The target is a tail assembly chaperone from Hyphomicrobiales, or possibly one domain of it, and the binder was a 118-residue nanobody. Every structure and binding outcome described here was predicted by computation, and none was measured.

Target sequence: MEQIPDEPEPLPGAELYLSAFHDLSGDRQYGAMGGAGPIPWLALDRWAGRAGLDGDDFDRLVRMVRAVDAEWLADQAERAEAERQRQKRD

Starting nanobody: QVQLQESGGGLVQAGGSLRLSCAGSGRTRLILYMAWFRQAPGKEREFVSSILTFIGFPVYRDSVKGRFTIARDNAANAVYLQMNSLKPEDTAVYYCAALGLINSKYYWGQGTQVTVSS

In silico complex, binder last:
Amino acid sequence: MEQIPDEPEPLPGAELYLSAFHDLSGDRQYGAMGGAGPIPWLALDRWAGRAGLDGDDFDRLVRMVRAVDAEWLADQAERAEAERQRQKRD
Amino acid sequence: QVQLQESGGGLVQAGGSLRLSCAGSGRTRLILYMAWFRQAPGKEREFVSSILTFIGFPVYRDSVKGRFTIARDNAANAVYLQMNSLKPEDTAVYYCAALGLINSKYYWGQGTQVTVSS
């Protein structure tokens, strides 16, 4: 008798945004100092096109990916600053 | 890691209202969704409602649309579930969940009991 998994079925829509963000993170540009840049527009546009999104669905994906990306970049900046402060104390 | 703590459950008569709260702590910046699930005795855990944390886009199970409202308080890293017009079939343990962006993993609270008497 198999146990039902503890994890619920994935939320509809959540997988779309997670997949987009994870796939597109590989397309980032990085600065000369190694800092991450945002997901490029052309990469996002191509990804959405291949996923068959148009109209309101396309607009929502763009809004969501850009919002998520901004938070990811802010988190990366905080982590980098925290590491610089830790190294100063060492 | 993210820790979640539910509150607000209890006993209420049919037609009544309850407001559930879920407070998140820890590394909450990269939480993509916060959600409510419920599990009645002898049944599988089922989705109730979710909200995208960055833009506030709510989703509801059909059976609760128009009766339940999910809302997020960005300043408090919390979500709320306002449950109106409660029915006996809403009786369950309600679980808060958060879906992490990086590892696609759910974080779960311990649950809060909601009992709706007829």
């Amino acid at each position: 008798m198999e146990q039902i998994p503890d994890e619920p079925e994935p939320l509809p829509g959540a997988e779309l945004y997670l997949s987009a963000f994870h796939d597109l993170s590989g397309d980032r540009q990085y600065g000369a100092m190694g800092g991450a840049g945002p997901i490029p527009w052309l990469a996002l546009d191509r990804w959405a096109g291949r996923a068959g999104l148009d109209g309101d669905d396309f607009d929502r994906l763009v809004r969501m990916v850009r919002a998520v990306d901004a938070e990811w970049l802010a988190d990366q900046a905080e982590r980098a600053e925290a590491e610089r402060q830790r190294q100063k104390r060492d | 890691q993210v820790q979640l703590q539910e509150s607000g459950g209890g006993l209420v008569q049919a037609g009544g209202s309850l407001r559930l709260s879920c407070a998140g702590s820890g590394r909450t910046r990269l939480i993509l969704y916060m959600a409510w699930f419920r599990q009645a005795p002898g049944k599988e855990r089922e989705f109730v409602s979710s909200i995208l944390t960055f833009i506030g886009f709510p989703v509801y199970r059909d059976s609760v649309k128009g009766r339940f409202t999910i809302a997020r308080d960005n300043a408090a890293n919390a979500v709320y579930l306002q449950m109106n017009s409660l029915k006996p079939e809403d009786t369950a343990v309600y679980y808060c969940a958060a879906l992490g962006l990086i590892n696609s993993k759910y974080y779960w609270g311990q649950g809060t009991q909601v009992t709706v008497s007829s």

The site combined a target loop (P8 to A14), a largely hydrophobic helical surface (Y17, L18, F21, M64, V68, W72) and charged flanks (R60 and R63 on one side, E71, D75, E78 and R79 on the other). Numbering runs sequentially along each chain and follows no antibody scheme. Each candidate was made from the baseline, the best design up to that point, and replaced it only if predicted to bind better.

Following F54→V + I55→Y + L101→N, predicted binding was reduced. In the starting binder, CDR2 residue F54 had rested on target V68 and E71, and I55 on target M64. CDR3 residue L101 had covered target F21 and V68. The candidate could not be placed reliably, so its new contacts were unknown. A polar asparagine seemed a poor match for that hydrophobic surface, but no single change could be blamed.

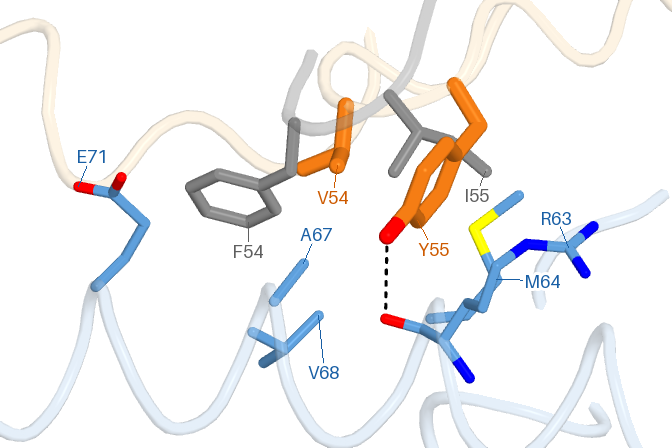
I55→Y and F54→V near target M64, V68 and E71, with old side chains in gray, new ones in orange and target residues in blue. The close-ups each come from a single predicted structure, whose polar contacts are dashed; the discussion ignores those that don't recur across predictions.

Once S50→I + I102→L was introduced, the modelled binder was about as tight as before. Isoleucine at CDR2 position 50 packed against target L11, which serine had only grazed. In CDR3, I102 had brushed target H22 and W72, and leucine brushed only W72. The added packing brought no clear net gain, and the baseline stayed.

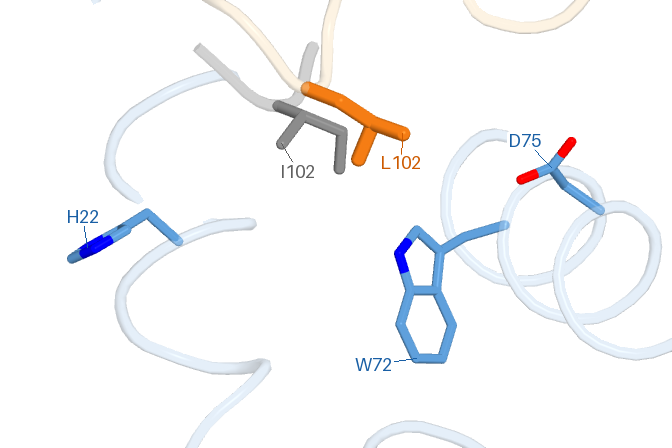
I102→L beside target H22, W72 and D75.

The candidate with F54→A was predicted to bind more strongly than the baseline, and replaced it. The phenylalanine had lain on target V68 and E71, whereas alanine sat against M64 and A67. Removing the ring may have let CDR2 settle closer to the helix, which would outweigh the loss of packing between binder R29 and target A74.

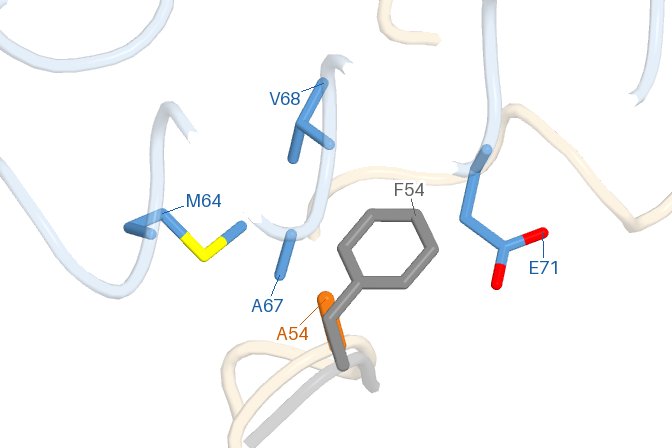
F54→A with target M64, A67, V68 and E71.

F57→Y + S104→G + Y106→L was expected to improve binding, and all three changes were kept. CDR2 position 57 still lay against target R60, now with a hydroxyl that could suit this polar edge. In CDR3, G104 skimmed target L18 but no longer H22, and L106 held target L11 while releasing P8. Binder Y33 gained packing on target P12 and G13 but lost its hydrogen bond to the A14 backbone, and framework F37 and F47 lost their hold on the loop. The gain could not be assigned to any one change.

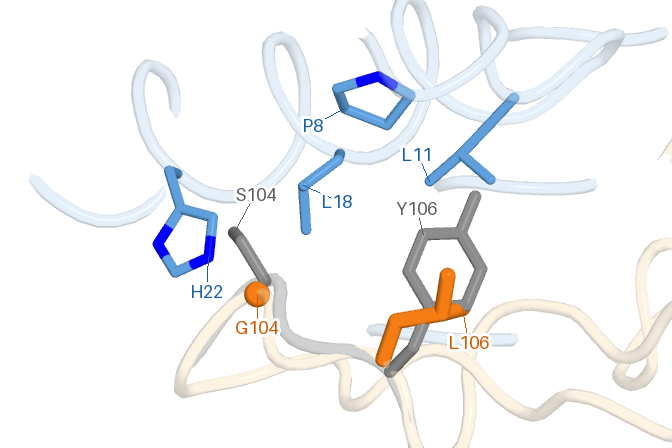
Y106→L and S104→G near target P8, L11, L18 and H22.

Relative to the baseline, I102→V made the predicted interaction stronger, and it was carried forward. Both residues hydrogen-bonded to target H22 through their backbone, so the contacts did not explain the gain. Valine keeps the branching of isoleucine with less bulk, which may have fitted this part of CDR3 better.

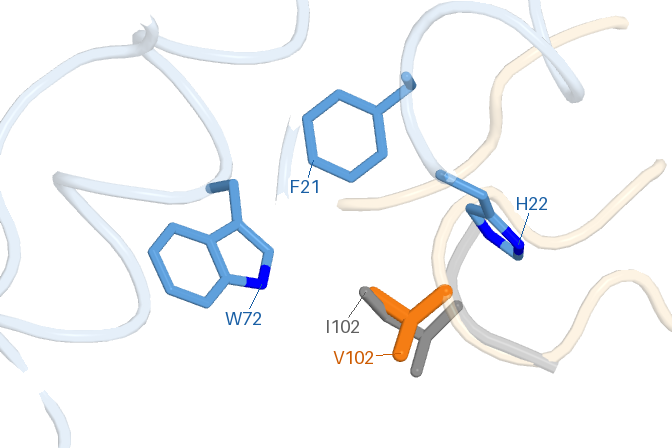
I102→V next to target F21, H22 and W72.

After L99→V, computed binding was reduced and the change was dropped. This CDR3 residue had packed on target L11, and valine touched both L11 and L18. Binder R29 and F37 also gained contacts, while Y33 lost target G13. The extra contacts did not account for the result, though shortening the side chain and moving its branch toward the backbone may have worsened the fit.

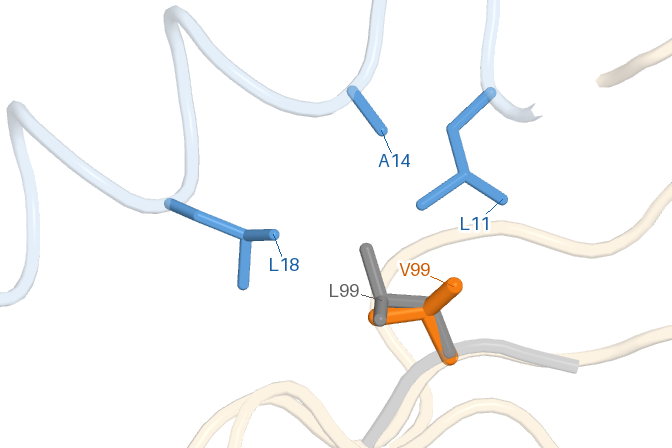
L99→V with target L11, A14 and L18.

With L101→Y introduced, the nanobody became a weaker binder in the prediction, so leucine stayed. Tyrosine preserved the backbone hydrogen bond to target H22 and the contact with V68, but lost F21. Binder L30 also came off target W72. A flat ring with a polar tip probably fitted this hydrophobic patch less well than leucine.

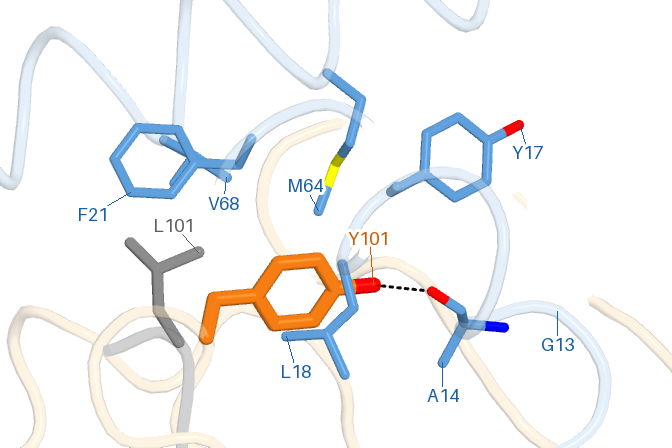
L101→Y among target Y17, L18, F21, M64 and V68.

The candidate carrying L52→P + Y57→L was predicted to bind far more weakly than the baseline. In CDR2, L52 had covered target Y17 and M64, but proline only grazed M64, and L57 no longer held target R60. Binder A54 lost M64 too, and Y33 lost target P12 and G13. Proline may have distorted CDR2 as well as removing packing, although the two changes were not separated.

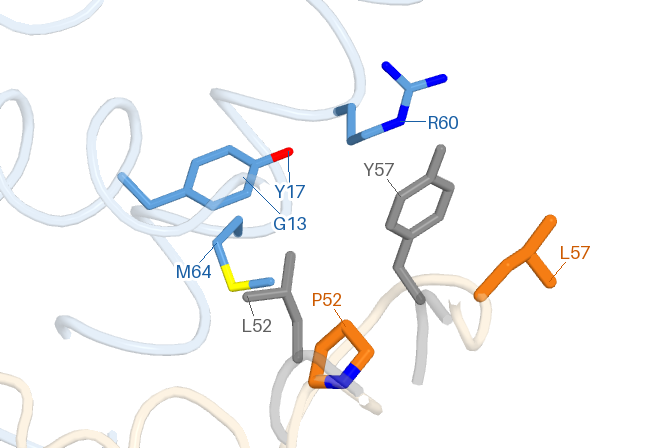
L52→P and Y57→L near target Y17, R60 and M64.

Y57→W was expected to weaken binding greatly. Tryptophan packed on target R60 just as tyrosine had, so the contacts offered no explanation. The larger ring may have been hard to accommodate, or the tyrosine hydroxyl may have mattered.

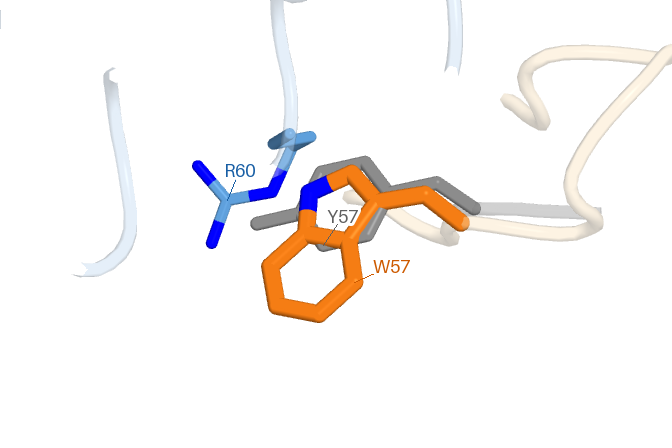
Y57→W against target R60.

With I55→K, predicted binding dropped steeply. CDR2 residue I55 had rested against target R63 and M64, but the lysine candidate could not be positioned with confidence, leaving its contacts unknown. A positive charge close to target R60 and R63 would probably be repelled, and lysine may also have covered M64 less well than isoleucine.

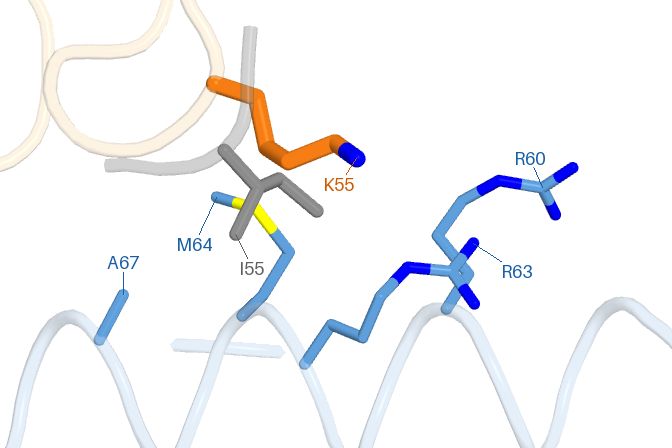
I55→K near target R60, R63, M64 and A67.

Compared with the baseline, R29→Y + Y57→W + V102→D made the modelled interaction far weaker. CDR1 residue R29 had formed salt bridges with target E71 and E78, whereas tyrosine found no lasting partner. D102 gave up the backbone bond to target H22 and only brushed R79, while W57 stayed on R60. Removing a positive charge and adding a negative one probably suited the acidic helix poorly. However, Y57→W had been very costly alone, so the share of the other changes was uncertain.

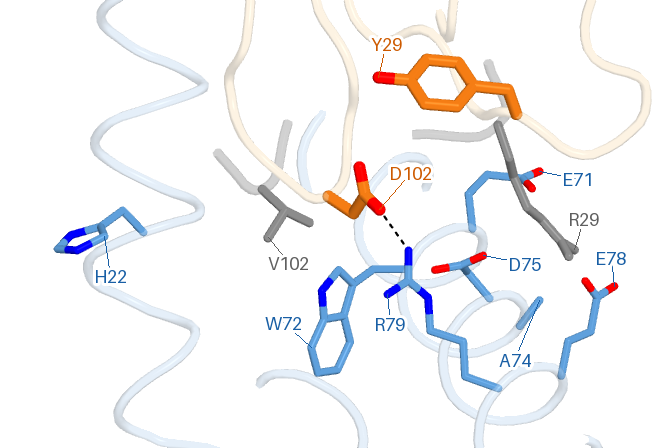
R29→Y and V102→D near target H22, E71, D75, E78 and R79.

Following L30→I + Y57→L, predicted binding fell sharply. CDR1 residue L30 had spanned target E71, W72 and D75, but isoleucine reached only D75, and binder L32 lost target Y17. L57 did pack on target R60 here. Either the altered branching at position 30 or the missing ring at 57 could have been responsible.

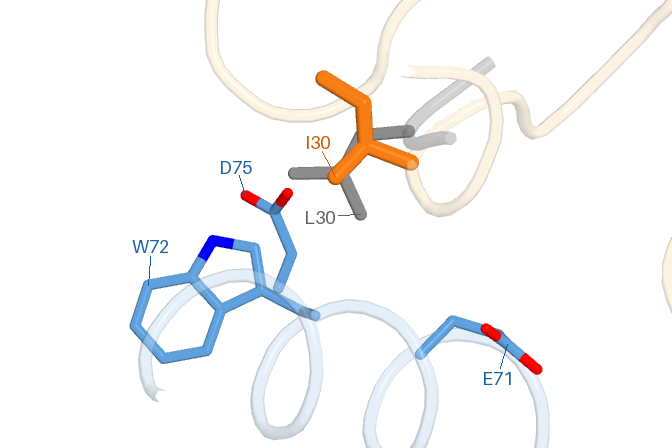
L30→I beside target E71, W72 and D75.

Once L32→T + L52→Q + L106→F was introduced, the nanobody became a far weaker binder in the model. CDR1 residue L32 had bridged target Y17, L18 and M64, while threonine packed only on V68. Q52 retained target Y17 and M64 but put an amide on a hydrophobic surface. F106 added contacts with target E7 and P8. Making two central leucines polar plausibly outweighed that peripheral gain, though none of the changes was tested alone.

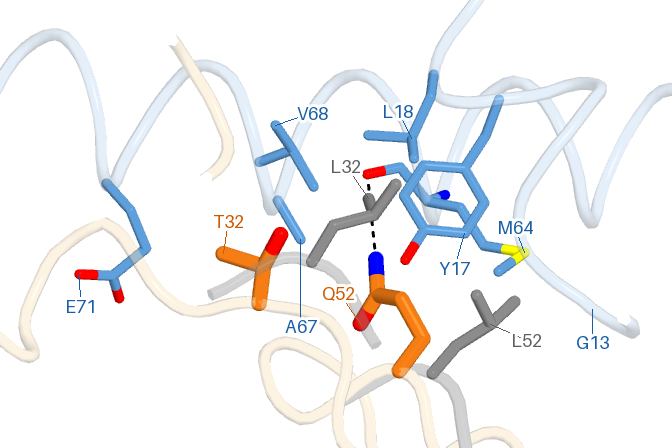
L32→T and L52→Q with target Y17, L18, M64 and V68.

The candidate with L30→K + V102→T was computed to bind far more weakly than the baseline. K30 made a salt bridge with target D75 but left E71 and W72, and T102 only grazed W72, without the backbone bond to H22. The binder shifted on the target, separating its R29 from target E71 and its L32 from target Y17 and L18. The new charge pair apparently could not make up for these losses.

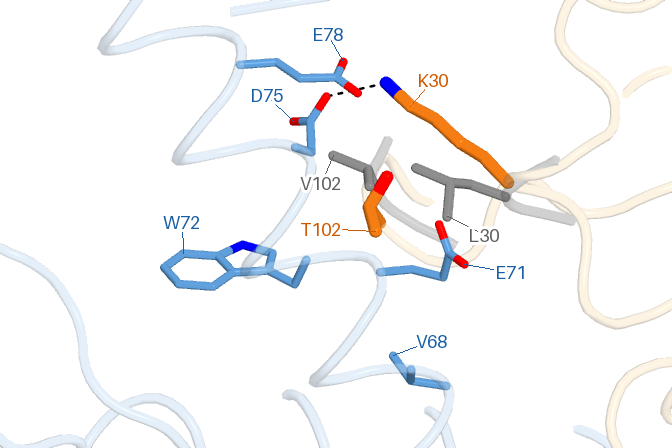
L30→K and V102→T near target E71, W72 and D75, with the old binder laid onto the new pose.

Y33→A + T53→I was expected to improve binding, and became the baseline. CDR1 residue Y33 had covered target L11 to A14 and hydrogen-bonded to the P12 backbone, whereas alanine only skimmed L11 and A14. Binder A35, F47 and S50 now packed on target L11, and L106 let it go. Removing the ring may have let the target loop nestle against the nanobody's body. CDR2 position 53 barely met target M64 with either residue, but an indirect contribution remained possible.

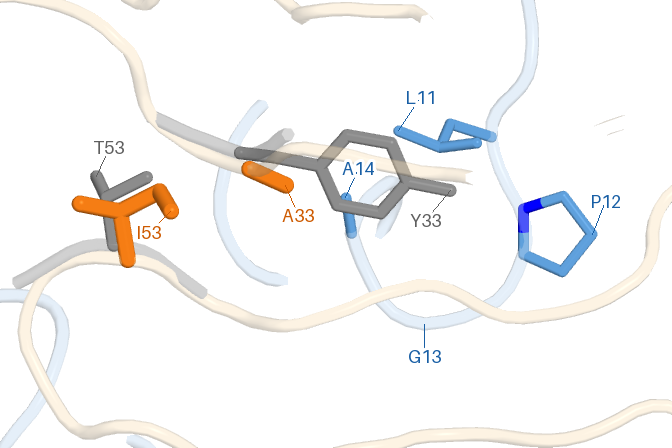
Y33→A and T53→I with target L11, P12, G13 and A14.

Relative to the baseline, S50→L + L101→M + L106→K made the predicted interaction weaker. S50 had packed on target L11 and hydrogen-bonded to the P12 backbone, while leucine touched A14 instead. M101 kept target F21 and V68 but lost the backbone bond to H22. Position 106 moved from target E9 to L11, and binder A35 and F47 lost L11. Disturbed loop packing and the lost hydrogen bonds were plausible causes, despite a new bond from binder Y57 to target R60.

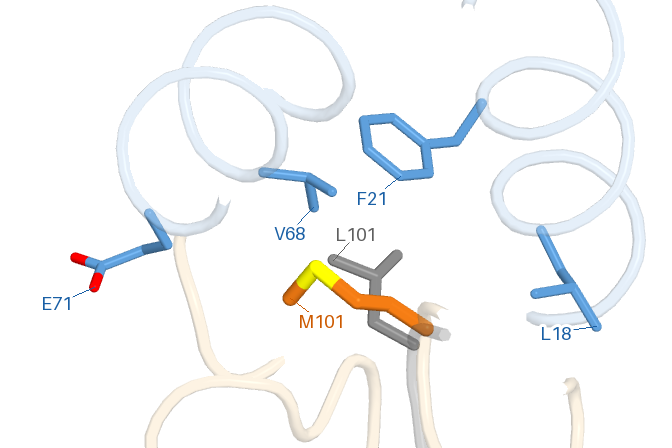
L101→M near target L18, F21, V68 and E71.

The best design carried Y33→A + T53→I + F54→A + F57→Y + I102→V + S104→G + Y106→L. It was predicted to bind far better than the starting nanobody, with a confidently modelled interface.

Final sequence: QVQLQESGGGLVQAGGSLRLSCAGSGRTRLILAMAWFRQAPGKEREFVSSILIAIGYPVYRDSVKGRFTIARDNAANAVYLQMNSLKPEDTAVYYCAALGLVNGKLYWGQGTQVTVSS

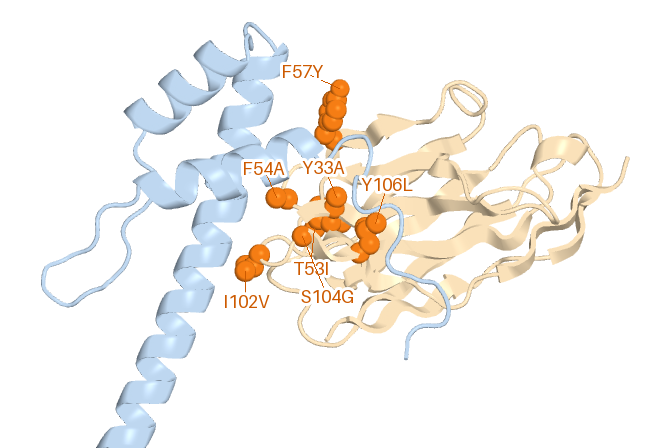
The final complex, with the target in pale blue, the binder in pale orange and side chains that differ from the start as orange spheres.

For this target, the predictions favored an aliphatic core: binder L32 and L52 on target Y17 and M64, L101 on F21 and V68, L30 on W72, and I55 by R63 and M64. Around it, they favored binder R29 facing target E71 and E78, Y57 on R60, and L101 and V102 with their backbones bonded to H22. Small side chains suited binder position 54 and probably 33, where alanine accompanied packing of target L11 against binder A35, F37, F47, S50 and L99. Single changes argued against valine at 99, tyrosine at 101, tryptophan at 57 and lysine at 55. Combined changes suggested, less firmly, avoiding polar residues in the core and proline at 52.